# Redesigning a minibinder against RlpA

The target is the endolytic peptidoglycan transglycosylase RlpA from Sphingomonadaceae.

Target sequence: MPALHRFLPLLSLLAAGCASYQPVSDTPVRIGRPYTARGVAYVPAEQPGYDEVGYASWYGHESGNRTARGEKFRPDGISAAHPTLPLPSYVEVSELTSGRTILVRVNDRGPFAPGRIIDLSRGAAKLLGIDRQGHAAVQVRLADPDEKDRKRLRKGKAAKQRPPLAGEALAAQRRRLSLPRE

Starting binder: MTLDEAQAHLESRGWDVDRYPRTFIAYPKSNPSRIVIGQQVDPDDETALSFEYNGRPITEAEVRAL

Folding the sequences together gives this model.
Amino acid sequence: MPALHRFLPLLSLLAAGCASYQPVSDTPVRIGRPYTARGVAYVPAEQPGYDEVGYASWYGHESGNRTARGEKFRPDGISAAHPTLPLPSYVEVSELTSGRTILVRVNDRGPFAPGRIIDLSRGAAKLLGIDRQGHAAVQVRLADPDEKDRKRLRKGKAAKQRPPLAGEALAAQRRRLSLPRE
Amino acid sequence: MTLDEAQAHLESRGWDVDRYPRTFIAYPKSNPSRIVIGQQVDPDDETALSFEYNGRPITEAEVRAL
């Protein structure tokens, strides 16, 4: 029987540098079950073309112990909570006094209050220029940012600066808020 | 209690919990129309929680009794 001279190349699959490393991922997307909060039904769902005007508030402090089940809360990251969008979702948030616009990563549920459509992290509120106000009128639009911006936001860093709303674009969104309802 | 502790308590009582960074939504396996929502409301205090059962605010003691 001929001798086997063949040495298989030892192409070792190198182990990852950190054995317990688990970076934040955009997959799988979690939609969640329908729920009721404060007497209002919420149905999480895919919402292509999501574009709403309402009020933002903000919260901001790093939570203490997190279980391995969810993303670590980063108060100084650029993130938000939304009651029904898939998690994660990416949205542009435009503040309707200044027109300043930021990209945020939605990774939590809430708010559960009438007229409030999004809750921002401290870092997002600061980037949007509303951290002293506590709340502000905003437009929230679903976005599909490139992987570079997604990766920055997953790491708690700001995405590429967004052009502000200005002129008629800004005025149009202000008009969506101007009609009180009884 | 903390949000992690409230979640663990409800899980030990047979609730399914969808957990997010500062929020959970919990459902009993036998009756999904019964919903508990827990949220950390003071970002500087892990024990500052609000709870809601089917739209009604409930106390920590009521959560412990579930």

All structures and effects described here come from computation, and none has been measured by experiment.

## 1. Pro57Glu

Against the starting design, the Pro57Glu mutant wins on predicted affinity. Neither proline nor glutamate makes a lasting target contact from this binder loop, so the contacts don't explain the gain. The mutant becomes the baseline.

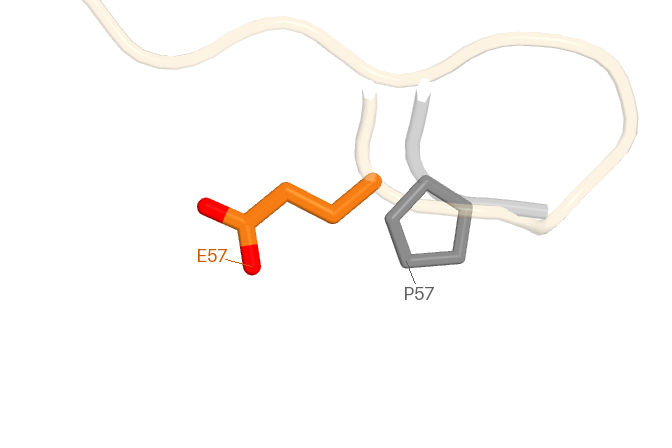
Pro57Glu, with the old side chain gray and the new one orange; target residues, blue in close-ups, are too distant to appear here. These views use one predicted model apiece and draw its polar contacts as dashes; only those that persist from model to model count as bonds in the text.

## 2. Asp18Tyr and Ile25Tyr

It seems that Asp18Tyr and Ile25Tyr, placed in the baseline, are very unfavorable to predicted binding. Binder Asp18, on strand 1, had paired with target Arg33, while Ile25, on strand 2, lay against target Tyr35. The mutant cannot be docked reliably. Lost charge or added bulk could be responsible, and neither mutation is kept.

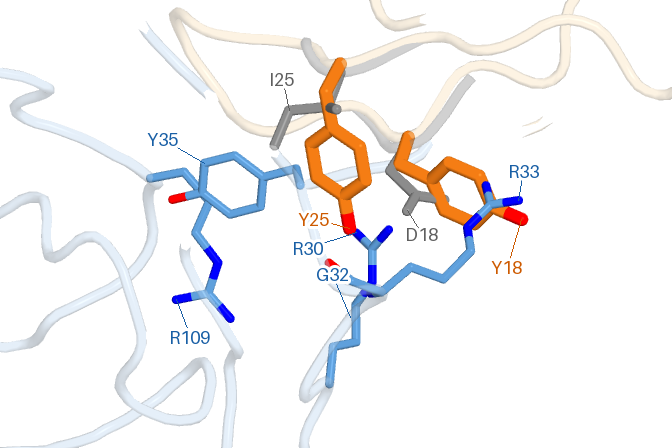
Asp18Tyr and Ile25Tyr laid onto the earlier pose, near target Arg33 and Tyr35.

## 3. Gln40Arg and Asp44Gln

I'd call Gln40Arg with Asp44Gln a predicted winner for binding. On strand 3, binder position 40 gives up its contact with target Phe73. In the following loop, Asp44 had met target His61 and formed a salt bridge with Arg122, whereas Gln44 only grazes target Asn65, Arg66 and Arg122. Binder Ile35 picks up target Thr36, but that hardly explains the gain. Both mutations carry forward.

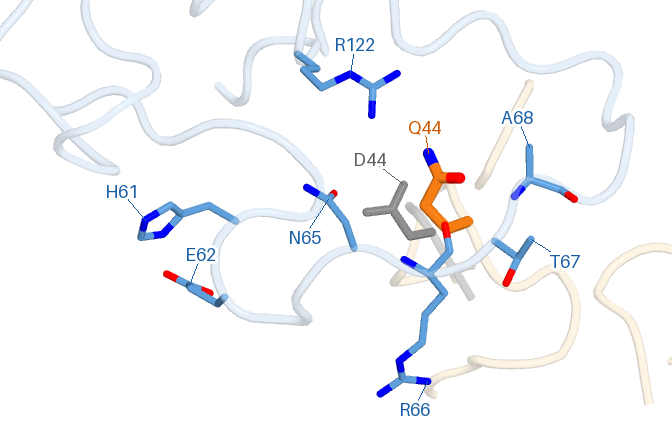
Asp44Gln beside target His61, Asn65, Arg66 and Arg122.

## 4. Trp15Tyr, Asp42Val and Glu52Gln

What Trp15Tyr, Asp42Val and Glu52Gln do to modelled binding is improve it. Binder positions 15 and 42 have no steady partner before or after. On strand 4, Gln52 rests against target Ala37 and Arg38 and hydrogen-bonds to the Arg38 backbone, just as glutamate did, so these contacts apparently need no charge. Binder Ile25 gains target Arg109, while Ile35 loses target Thr36. All three mutations join the baseline, with no way to divide the credit.

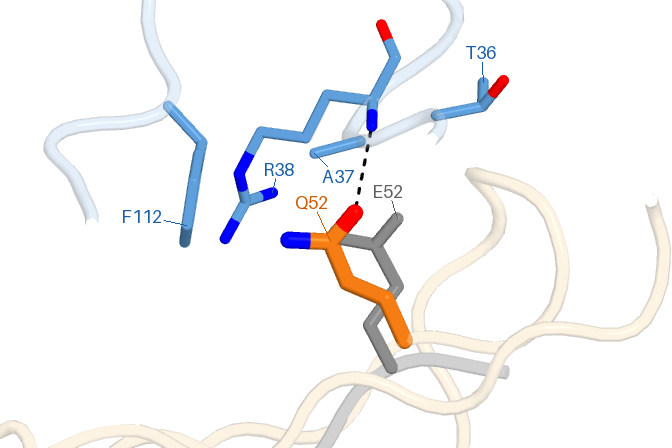
Glu52Gln beside target Ala37, Arg38 and Phe112.

## 5. Tyr20Gln

Against the baseline, Tyr20Gln loses heavily on predicted affinity. This strand 1 tyrosine nestles among target Arg30, Leu87, Asp108 and Arg109, and without it no convincing complex emerges. I infer that a slender, flexible amide cannot replace the ring's broad surface. Tyr20 stays.

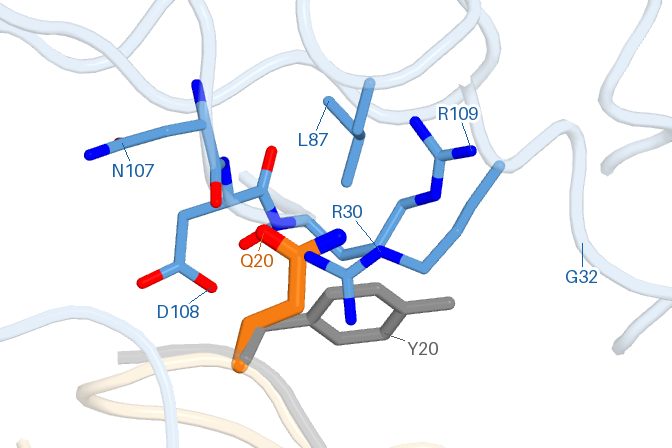
Tyr20Gln laid onto the earlier pose, among target Arg30, Leu87, Asp108 and Arg109.

## 6. Pro43Met and Asp45Gly

Pro43Met and Asp45Gly together seem favorable to computed binding. Binder Pro43, ending strand 3, had touched target Tyr59, Gly60 and Phe73; Met43 has no persistent partner, and loop position 45 has none in either form. The binder shifts, bringing its Val42 onto target Gly60 and its Thr47 onto target Glu62. Meanwhile binder Arg22 loses a salt bridge to target Asp119, and Ile37 leaves target Phe112. A more flexible backbone may allow better seating. Both mutations are kept.

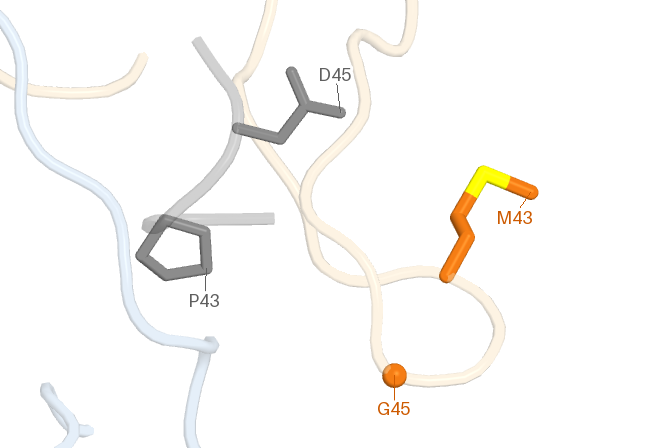
Pro43Met and Asp45Gly, with the old binder laid onto the new pose and no target residue near enough to draw.

## 7. Ile25Asp

I'd call Ile25Asp a loser for predicted binding, by a wide margin. The binder's isoleucine lies against target Tyr35 and Arg109, and the mutant finds no dependable placement. Despite the nearby arginine, this spot probably needs nonpolar surface, and stripping water from a carboxylate is costly. Ile25 remains.

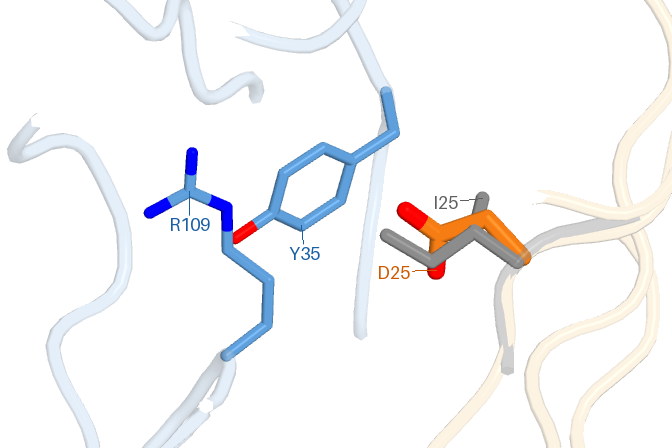
Ile25Asp laid onto the earlier pose, beside target Tyr35 and Arg109.

## 8. Pro28Leu, Ile37Val and Ser50Asp

Relative to the baseline, Pro28Leu, Ile37Val and Ser50Asp improve predicted binding. On strand 4, Ser50 only brushed target Arg38, whereas Asp50 forms a salt bridge with it. Binder position 37 trades target Tyr35 and Ala37 for Phe112, position 28 stays out of contact, and binder Thr47 loses target Glu62. The new charge pair is an attractive explanation, though it is not tested alone. All three carry forward.

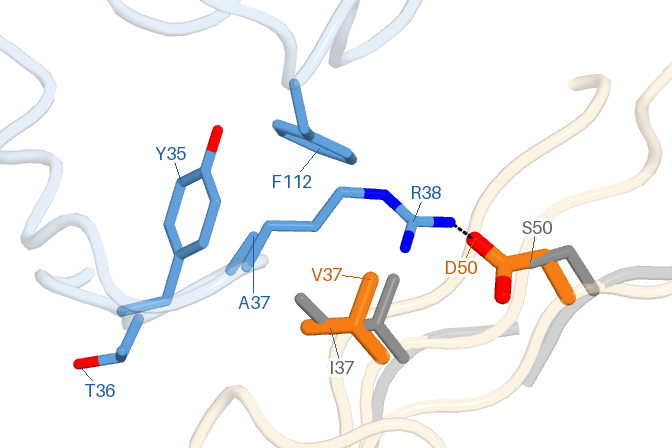
Ile37Val and Ser50Asp with target Tyr35, Ala37, Arg38 and Phe112.

## 9. Gly38Ala

The Gly38Ala mutant ties with the baseline on predicted affinity. This strand 3 position holds no target contact with or without the methyl group. Binder Val42 loses target Gly60 at no evident cost. The baseline keeps its glycine.

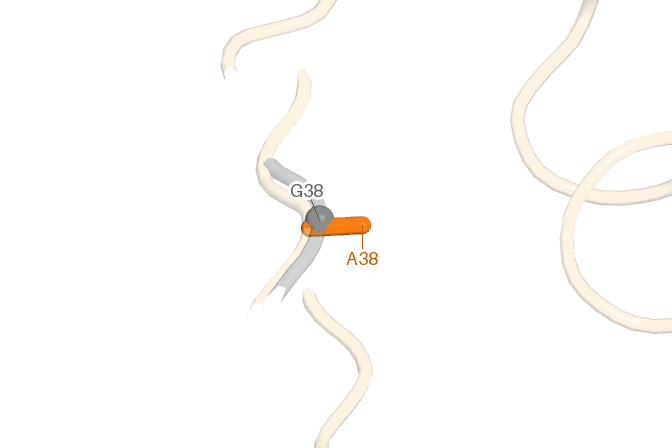
Gly38Ala, with no target residue close enough to show.

## 10. Val42Asp

It seems that Val42Asp, placed in the baseline, is strongly unfavorable to modelled binding. The strand 3 valine sits against target Gly60, and the mutant yields no trustworthy bound arrangement. Since that contact just proved dispensable, I suspect the added charge more than the lost packing. Val42 is retained.

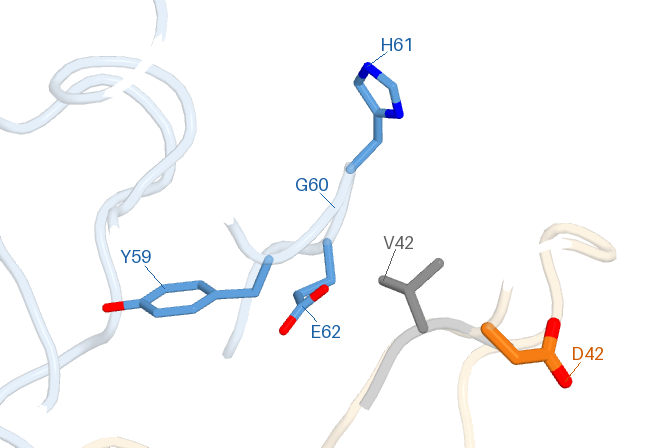
Val42Asp laid onto the earlier pose, near target Gly60, His61 and Glu62.

## 11. Val41Ile, Val42Asp and Asp50Glu

I'd call Val41Ile, Val42Asp and Asp50Glu together neutral for predicted binding. Binder Asp42 now lies against target Gly60 and His61 and hydrogen-bonds to the His61 backbone. Glu50 preserves the bridge to target Arg38, position 41 remains unengaged, and binder Arg40 loses target Glu62. Aspartate at 42 is therefore tolerable in some settings, so charge alone cannot explain the previous result. The contacts don't reveal which companion compensates, and the baseline stands.

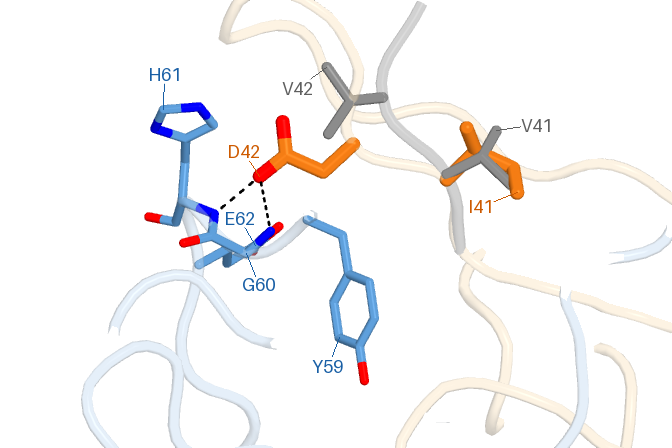
Val41Ile and Val42Asp beside target Tyr59, Gly60, His61 and Glu62.

## 12. Glu11Asp

What Glu11Asp does to computed binding is essentially nothing. From helix 1, binder Glu11 forms a salt bridge with target Arg69; aspartate, one methylene shorter, does not. Binder Val37 also loses target Phe112. Perhaps competition from water makes this bridge worth little. The mutation is not kept.

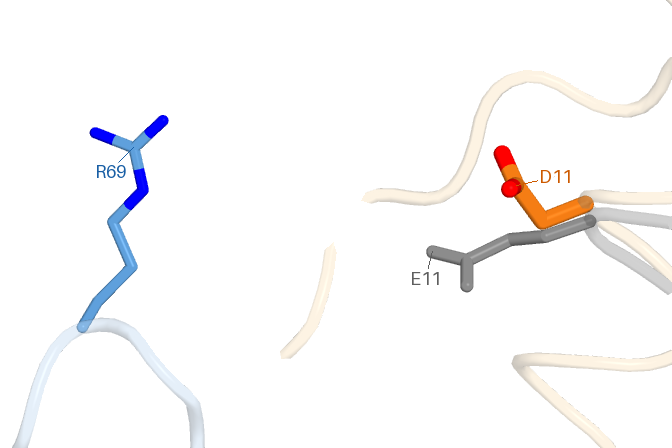
Glu11Asp and target Arg69.

## 13. Gln7Trp, Asp16Tyr and Gly55Tyr

Against the baseline, the Gln7Trp, Asp16Tyr and Gly55Tyr mutant loses badly on predicted affinity. In the binder helix, position 7 drops a glancing contact with target Arg69. Tyr16 forfeits strand 1's Asp16 salt bridge to target Arg33 and merely skims Arg30. Loop residue Gly55 had a backbone hydrogen bond with target Gly39, which Tyr55 scarcely reaches.

The binder also shifts. Its Glu57 gains a bridge to target Arg38, but its Asp18, Tyr27 and Val42 lose their links to target Arg33, Pro34 and Gly60, respectively. Losing both bridges to Arg33 plausibly matters, though no single mutation can be blamed. None is kept.

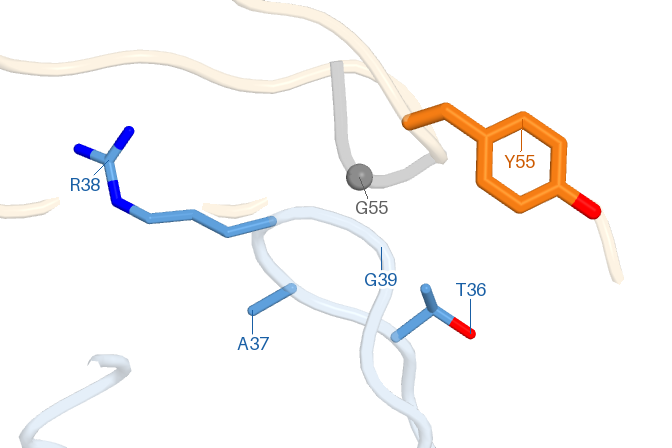
Gly55Tyr beside target Ala37, Arg38 and Gly39.

## 14. Tyr20Asp, Pro21Asp and Gln39Ser

Tyr20Asp, Pro21Asp and Gln39Ser seem highly unfavorable to predicted binding. Binder Tyr20 had covered target Leu87, Asp108 and Arg109, and loop residue Pro21 fitted against target Glu71, Phe73, Asn107 and Asp108. Gln39, on strand 3, hydrogen-bonded to the target's Arg109 backbone. The mutant has no credible docking, probably because it replaces two rings with carboxylates near the target's own acids. The baseline is unchanged.

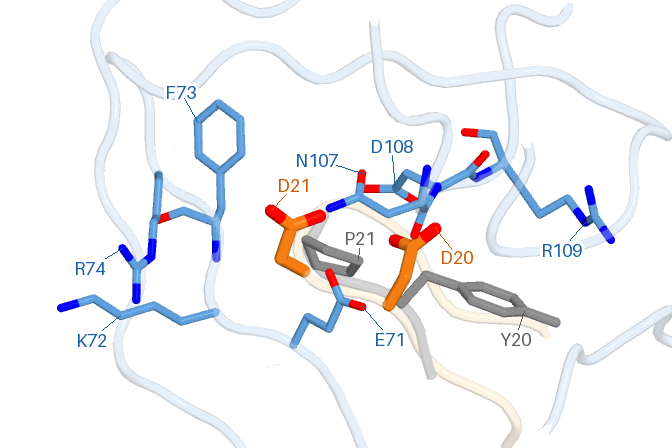
Tyr20Asp and Pro21Asp laid onto the earlier pose, near target Glu71, Phe73, Asp108 and Arg109.

## 15. Asp50Glu, Gln52Met and Asn54Ser

I'd call Asp50Glu, Gln52Met and Asn54Ser neutral for expected binding. Binder Glu50 still pairs with target Arg38. Met52 keeps the packing against target Ala37 and Arg38 and exchanges the backbone hydrogen bond for contact with Phe112, possibly an even trade. Loop position 54 still just grazes target Thr36, and binder Glu57 gains a bridge to target Arg38. These mutations are not carried forward.

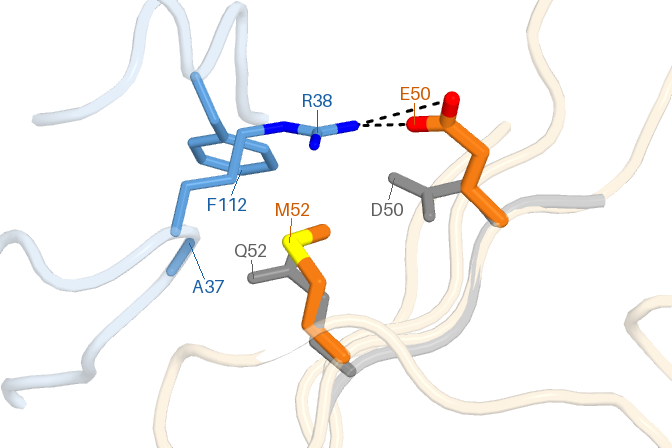
Asp50Glu and Gln52Met with target Ala37, Arg38 and Phe112.

## The resulting design and what RlpA wants

The best design is mutant 8, which has a confidently modelled interface and is predicted to bind far better than the start. It carries Trp15Tyr, Pro28Leu, Ile37Val, Gln40Arg, Asp42Val, Pro43Met, Asp44Gln, Asp45Gly, Ser50Asp, Glu52Gln and Pro57Glu.

Final binder: MTLDEAQAHLESRGYDVDRYPRTFIAYLKSNPSRIVVGQRVVMQGETALDFQYNGREITEAEVRAL

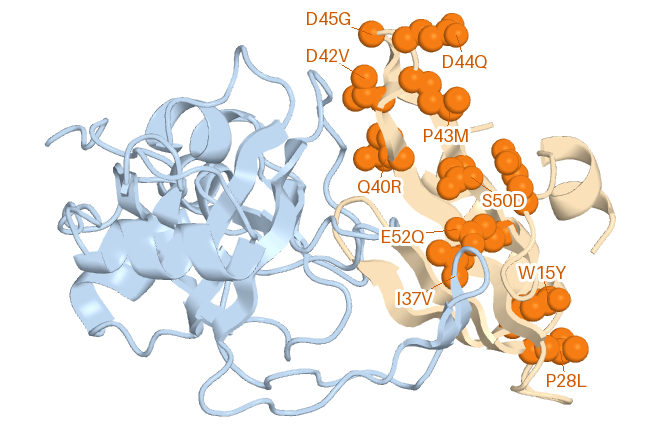
The final complex, with the target pale blue, the binder pale orange and side chains that differ from the start as orange spheres.

The predictions favor an aromatic ring at binder position 20 and a compact hydrophobe at 25, against target Tyr35. Between them, Pro21, Arg22 and Thr23 engage the target loop around Asp108, though none is tested alone. Around this center, the favored designs have acids at 16 and 18 for target Arg33, either acid at 50 for target Arg38, and glycine at 55 for backbone pairing. Position 52 accepts glutamine or methionine in the combinations tried, and the salt bridge from position 11 appears optional.

The predictions argue against small polar or acidic replacements at 20 and 25, aspartate at 42 on its own, and loading several bulky aromatics onto positions that already supply charge pairs or close fits.